Interviewer: The target is a bacterial diaminobutyrate--2-oxoglutarate transaminase: MAAGLATLRFIKEQELPERARLLGERLQHRLDALADRQDCIGDVRGLGLMVGVEIVDGREQPDRLGHIPASPRLAAQIQQECLKCGLILEVGGRHSSVIRFLPPLIITEEQVDEIIDRFSEAVQAAREALSC

The starting design is a 73-residue minibinder: SRSYEELYEEIEDKVEEYADILSPEQKERLQEYYKYIGEEYFDAIEEGDEEAAAEALEEFLEILEDIIEEALS

Where do they meet?

Designer: The binder's first two helices cover a hydrophobic surface formed by target Leu47, Met50, Leu102, Leu105 and Ile106. Binder Phe42 lies against target Met50, Val51 and Arg100 through Leu102, while binder Asp43 and Glu46 form salt bridges with that arginine. Every structure and binding outcome here is a prediction, with no measurement behind it.

Interviewer: What happens with p.Gln31Ala and p.Gly38Ala, in helix 2?

Designer: Predicted binding is greatly reduced. Ala31 cannot make the glutamine's hydrogen bond to the target Leu105 backbone. Ala38 reaches target Leu102, but binder Phe42 loses contact with target Phe101 and Leu102. Either substitution could be responsible.

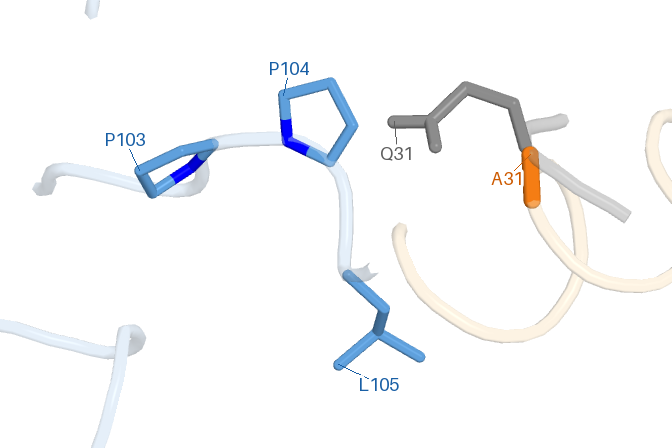
Binder p.Gln31Ala beside target Pro104 and Leu105, with the old side chain gray, the new one orange and target residues blue. Only one of the repeated predictions is pictured each time, with dashes for its possible hydrogen bonds; some don't hold up in repeat predictions, and the text doesn't count them.

Interviewer: And p.Glu9Ala, p.Glu12Leu and p.Phe42Met?

Designer: Computed binding goes down sharply. In helix 1, Leu12 gains contact with target Pro17, which Ala9 only grazes. Met42 misses target Phe101, and binder Tyr41 leaves target Leu47. A flexible chain may fill this site less well than a ring.

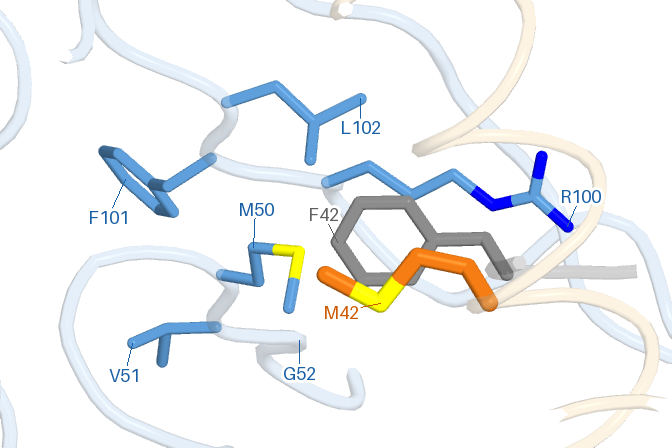
Binder p.Phe42Met among target Met50, Val51 and Phe101.

Interviewer: What about p.Lys27Leu with p.Gly38Met?

Designer: This variant underperforms in silico. Leu27 scarcely reaches target Ile106, where the lysine rests. Met38 settles against target Met50 and Leu102, but binder Tyr34 loses Met50 and binder Tyr8 loses its hydrogen bond to the target Leu49 backbone. Bulk in place of glycine may displace its neighbours.

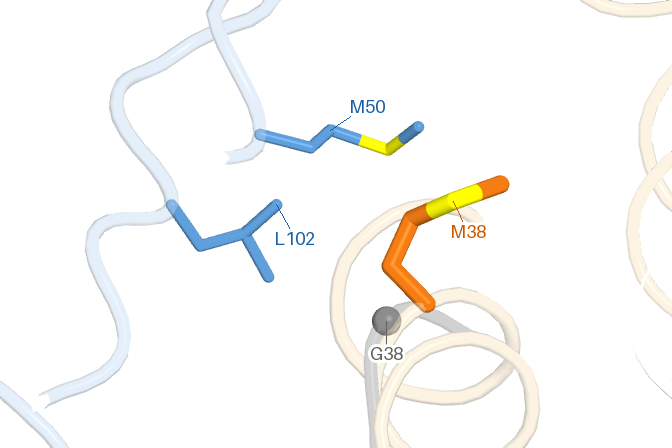
Binder p.Gly38Met next to target Met50 and Leu102.

Interviewer: How do p.Tyr34Asn, p.Glu39Gln and p.Tyr41Gln fare?

Designer: Together they are predicted to be very damaging, and no reliable bound arrangement emerges. Both helix 2 tyrosines normally cover target Met50, while Glu39 sits by target Glu90. The blame cannot be assigned to any one change.

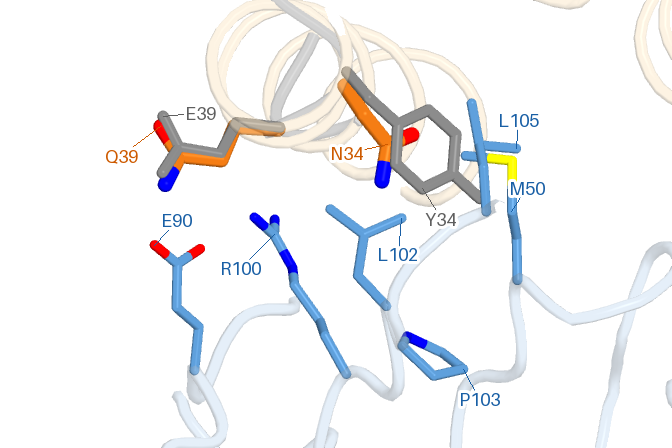
Binder p.Tyr34Asn and p.Glu39Gln, laid onto the earlier pose near target Met50 and Glu90.

Interviewer: And p.Val15Pro, p.Tyr34Gln and p.Tyr41Lys?

Designer: Predicted binding falls steeply, leaving the binder's placement uncertain. Val15 normally touches target Leu105 and Ile106, and proline may distort helix 1 there. The tyrosine rings over target Met50 are also gone.

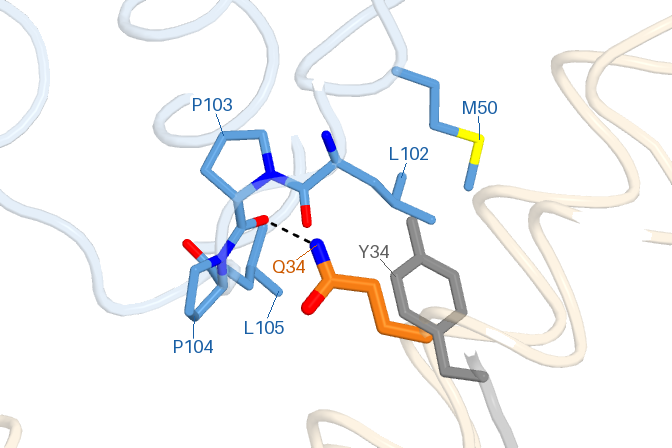
Binder p.Tyr34Gln near target Met50, Leu102 and Leu105.

Interviewer: What do p.Phe42Glu and p.Glu46Arg do?

Designer: They greatly reduce predicted binding, with no dependable pose. One puts a charge on a largely hydrophobic patch, and the other turns a salt-bridge partner of target Arg100 into a like charge. Both are plausible costs.

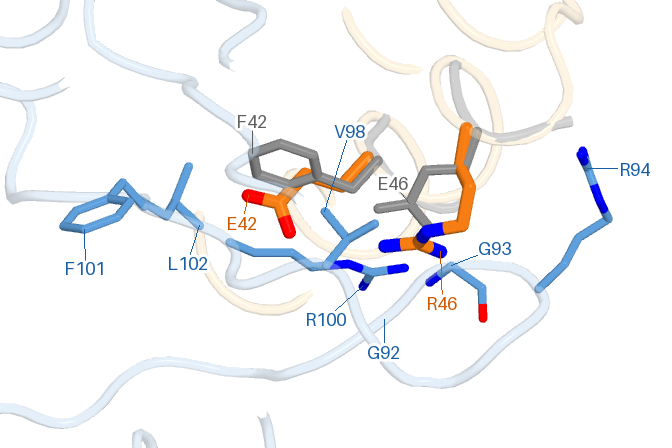
Binder p.Phe42Glu and p.Glu46Arg, overlaid on the earlier pose near target Gly93 and Arg100.

Interviewer: Suppose the pair is p.Gly38Tyr and p.Phe42Gln?

Designer: It underperforms badly in silico and finds no convincing position. Tyrosine may crowd the space between binder Gly38 and target Met50 and Leu102, while glutamine offers those same residues a polar group in place of a ring.

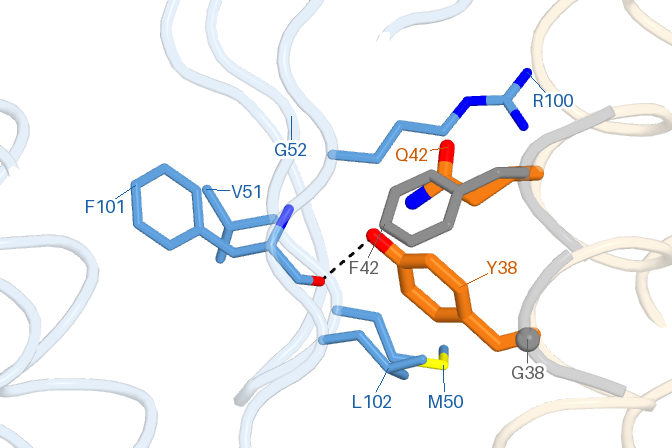
Binder p.Phe42Gln and p.Gly38Tyr with target Met50, Val51 and Leu102.

Interviewer: And p.Glu12Asn, p.Gln31Ser and p.Phe42Gln?

Designer: Computed binding drops far below the incumbent, which is still the starting design. The new contacts are too uncertain to read, but the Phe42 ring is again missing, and Ser31 may be too short to reach the target Leu105 backbone.

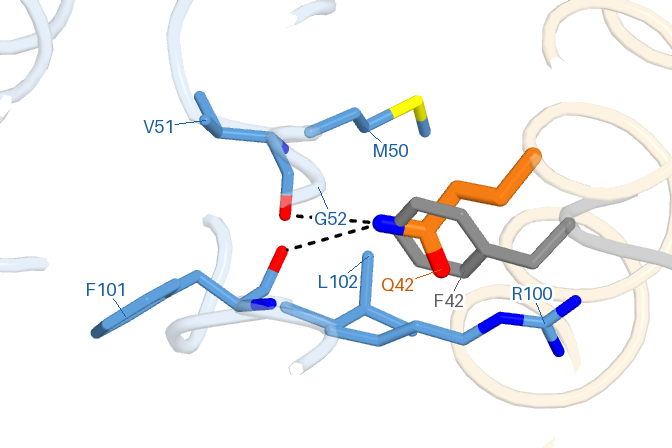
Binder p.Phe42Gln facing target Met50, Arg100 and Phe101.

Interviewer: What comes of p.Tyr4Asp, p.Glu39Ser and p.Glu46Tyr?

Designer: Predicted binding is much reduced. Asp4, early in helix 1, largely gives up target Leu47. Tyr46 trades the salt bridge to target Arg100 and the backbone hydrogen bond to Gly93 for contact with target Arg45 and Val98. Ser39 gains a hydrogen bond to Arg100, apparently too little to compensate.

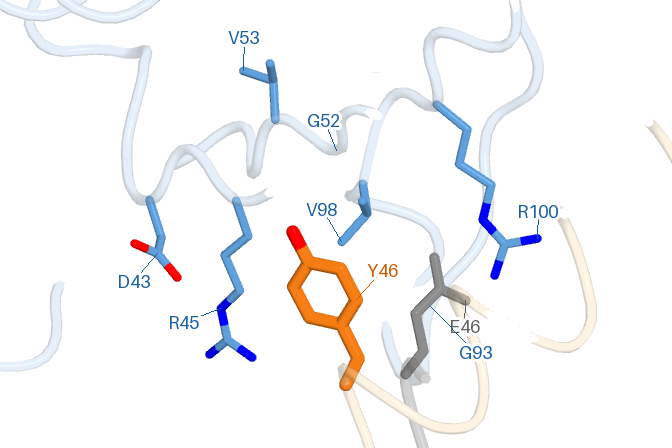
Binder p.Glu46Tyr among target Arg45, Gly93, Val98 and Arg100.

Interviewer: How about p.Glu5Arg with p.Glu12Leu?

Designer: Predicted binding is essentially unchanged, so the incumbent stays. Arg5 only brushes target Leu47, Leu12 keeps the glutamate's contact with target Ala20, and binder Ala19 loses target Ile106. This tolerance suggests that Leu12 is not the main problem in the earlier Met42 variant.

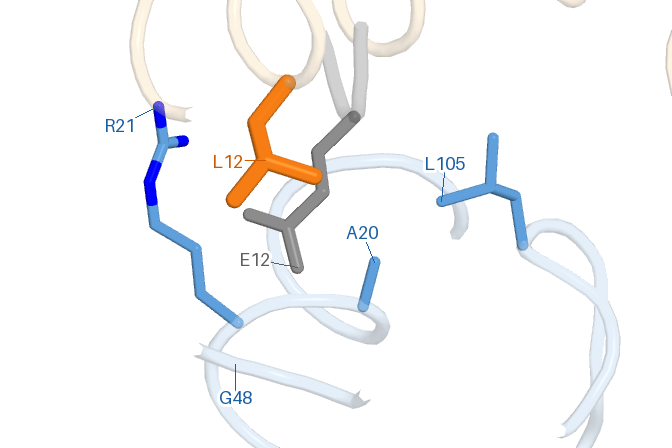
Binder p.Glu12Leu near target Ala20 and Leu105.

Interviewer: And p.Phe42Leu with p.Glu46Tyr?

Designer: Computed binding goes down. Leu42 keeps most of the ring's neighbours, Tyr46 hydrogen-bonds to the target backbone at Asp43, Arg45 and Gly52, and acidic residues in helix 1 gain salt bridges to target Arg19. These gains seem not to repay the loss of the ring and of Glu46's links to target Gly93 and Arg100.

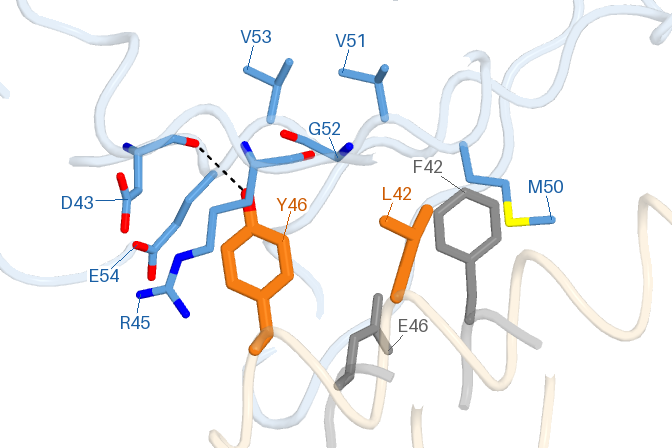
Binder p.Phe42Leu and p.Glu46Tyr beside target Arg45, Met50 and Gly52.

Interviewer: What of p.Lys35Met, p.Glu39Tyr and p.Tyr41Phe?

Designer: The combination is predicted to be damaging. Position 35 still only skims target Leu102, Phe41 keeps target Leu47 and Met50, and Tyr39 lies against target Glu90, Arg100 and Leu102. The contacts do not explain the decline.

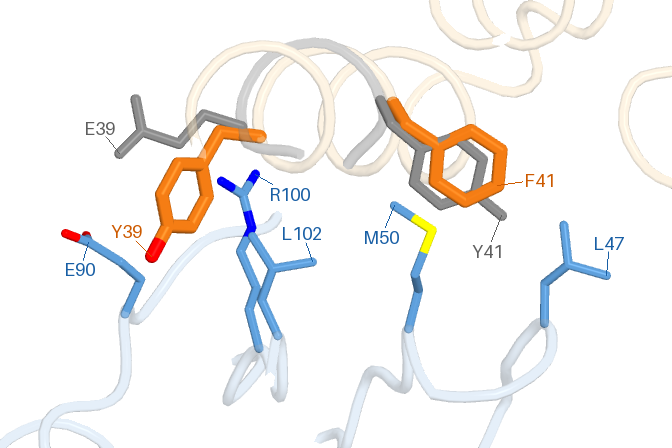
Binder p.Glu39Tyr and p.Tyr41Phe with target Leu47, Met50, Glu90 and Arg100.

Interviewer: And p.Tyr34Asn with p.Glu39Asn?

Designer: Predicted binding is greatly improved, and this variant becomes the incumbent. Asn34 exchanges the tyrosine's hydrophobic contacts for a hydrogen bond to the target Pro103 backbone. Asn39 removes a negative charge beside target Glu90 and hydrogen-bonds to target Arg100. Binder Gln31 also gains a bond to the target Leu102 backbone.

Small amides may suit this exposed backbone and mixed charge, though neither substitution is tested alone. Asn34 also appears in the poorly performing variant with Gln39 and Gln41, so its companions evidently matter.

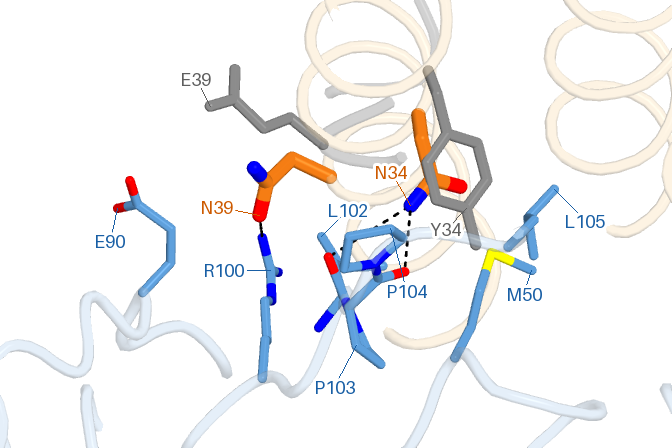
Binder p.Tyr34Asn and p.Glu39Asn near target Glu90, Arg100 and Pro103.

Interviewer: On that background, what do p.Glu9Ala, p.Glu12Leu and p.Asp13Arg do?

Designer: The variant outperforms the incumbent in silico, and all three carry forward. Where Glu12 makes only glancing contact, Leu12 nestles among target Leu16, Pro17, Ala20 and Leu105. Ala9 meets target Leu16, and Arg13 rests on target Pro17. This added packing seems to outweigh losing Glu9's salt bridge to target Arg21 and binder Glu16's hydrogen bond to the Ala20 backbone. Earlier variants with Leu12 show no gain, so any benefit probably depends on context.

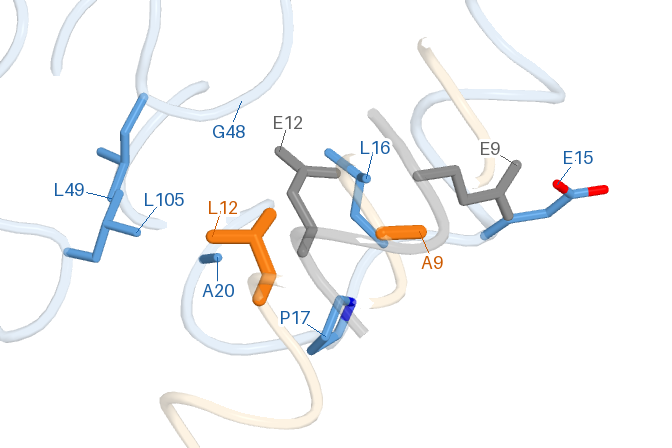
Binder p.Glu12Leu and p.Glu9Ala beside target Leu16, Pro17 and Ala20.

Interviewer: What follows from p.Tyr8Leu, p.Ala9Leu and p.Leu12Thr?

Designer: Computed binding goes down steeply. Leu8 keeps target Leu47 and Met50 but has no hydroxyl to offer the target Leu49 backbone. All three positions lose target Leu16, and Thr12 hardly reaches target Ala20. Helix 1 appears to lose much of its hold.

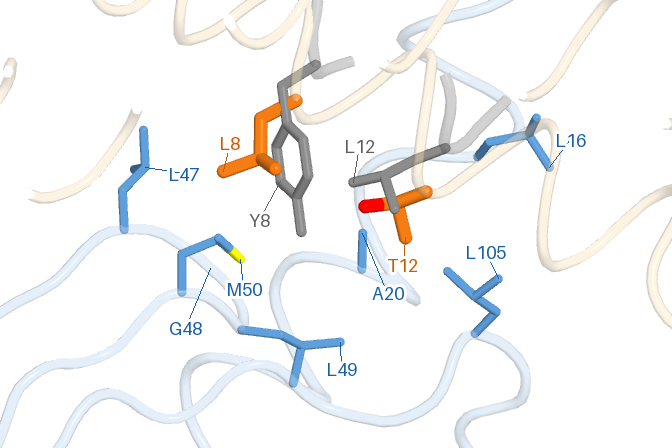
Binder p.Tyr8Leu and p.Leu12Thr near target Leu16, Ala20 and Leu49.

Interviewer: And p.Tyr8Arg, p.Tyr41Gln and p.Phe42Met?

Designer: They are predicted to be severely damaging, and no trustworthy complex results. Each removes an aromatic ring from around target Met50, which probably leaves that hydrophobic surface poorly covered.

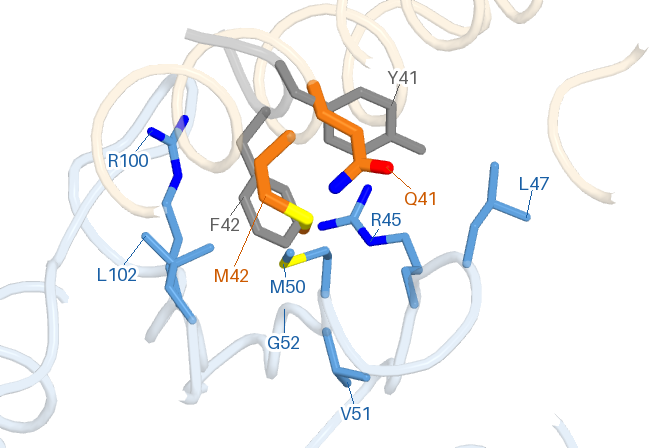
Binder p.Phe42Met and p.Tyr41Gln around target Met50 and Val51.

Interviewer: How do p.Glu5Asp, p.Tyr8His and p.Asp43Leu compare?

Designer: Predicted binding is reduced by a wide margin, and the pose is unresolved. Binder Leu43 cannot form a salt bridge with target Arg100. The shorter Asp5 may miss target Lys12 and Leu47, and His8 may fall short of the target Leu49 backbone.

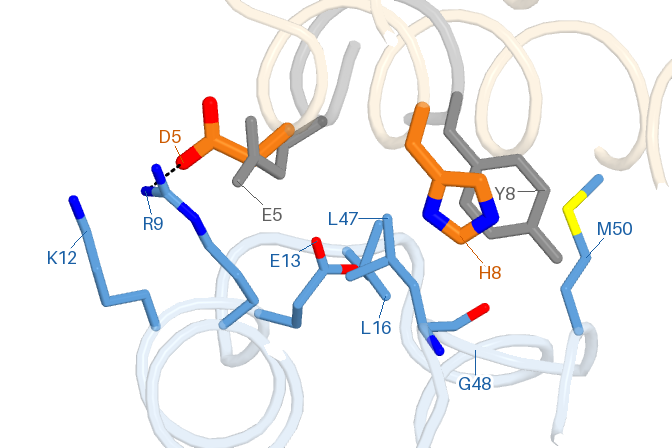
Binder p.Tyr8His and p.Glu5Asp near target Lys12, Leu16 and Leu47.

Interviewer: Which design comes out best overall?

Designer: The one carrying p.Glu9Ala, p.Glu12Leu, p.Asp13Arg, p.Tyr34Asn and p.Glu39Asn. Its predicted binding is far better than the starting design's, and its interface is modelled with confidence.

Its sequence is: SRSYEELYAEILRKVEEYADILSPEQKERLQEYNKYIGNEYFDAIEEGDEEAAAEALEEFLEILEDIIEEALS

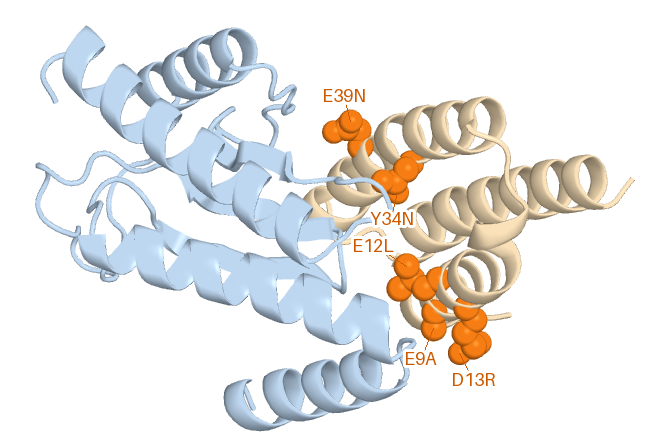
The whole final complex, with the target pale blue, the binder pale orange and the side chains that differ from the start as orange spheres.

Interviewer: So what does this target want from a binder?

Designer: The predictions favor aromatic residues around target Met50: binder Phe42, Tyr41 and Tyr8, the last also bonding to the target Leu49 backbone. Beside them, they favor nonpolar side chains on helix 1, with Ala9 and Leu12 against target Leu16, and Val15 against target Leu105 and Ile106.

Along helix 2, they favor amides at 31 and 34 for the target backbone at Leu102 and Pro103, a small neutral amide at 39 between target Glu90 and Arg100, and acids at 43 and 46 to pair with that arginine.

They argue against enlarging binder Gly38, replacing the rings at 8 or 42, putting glutamine or lysine at 41, shortening Gln31, placing proline at 15, or removing the acidic partners of target Arg100. Because every variant combines substitutions, each single-position preference remains an inference.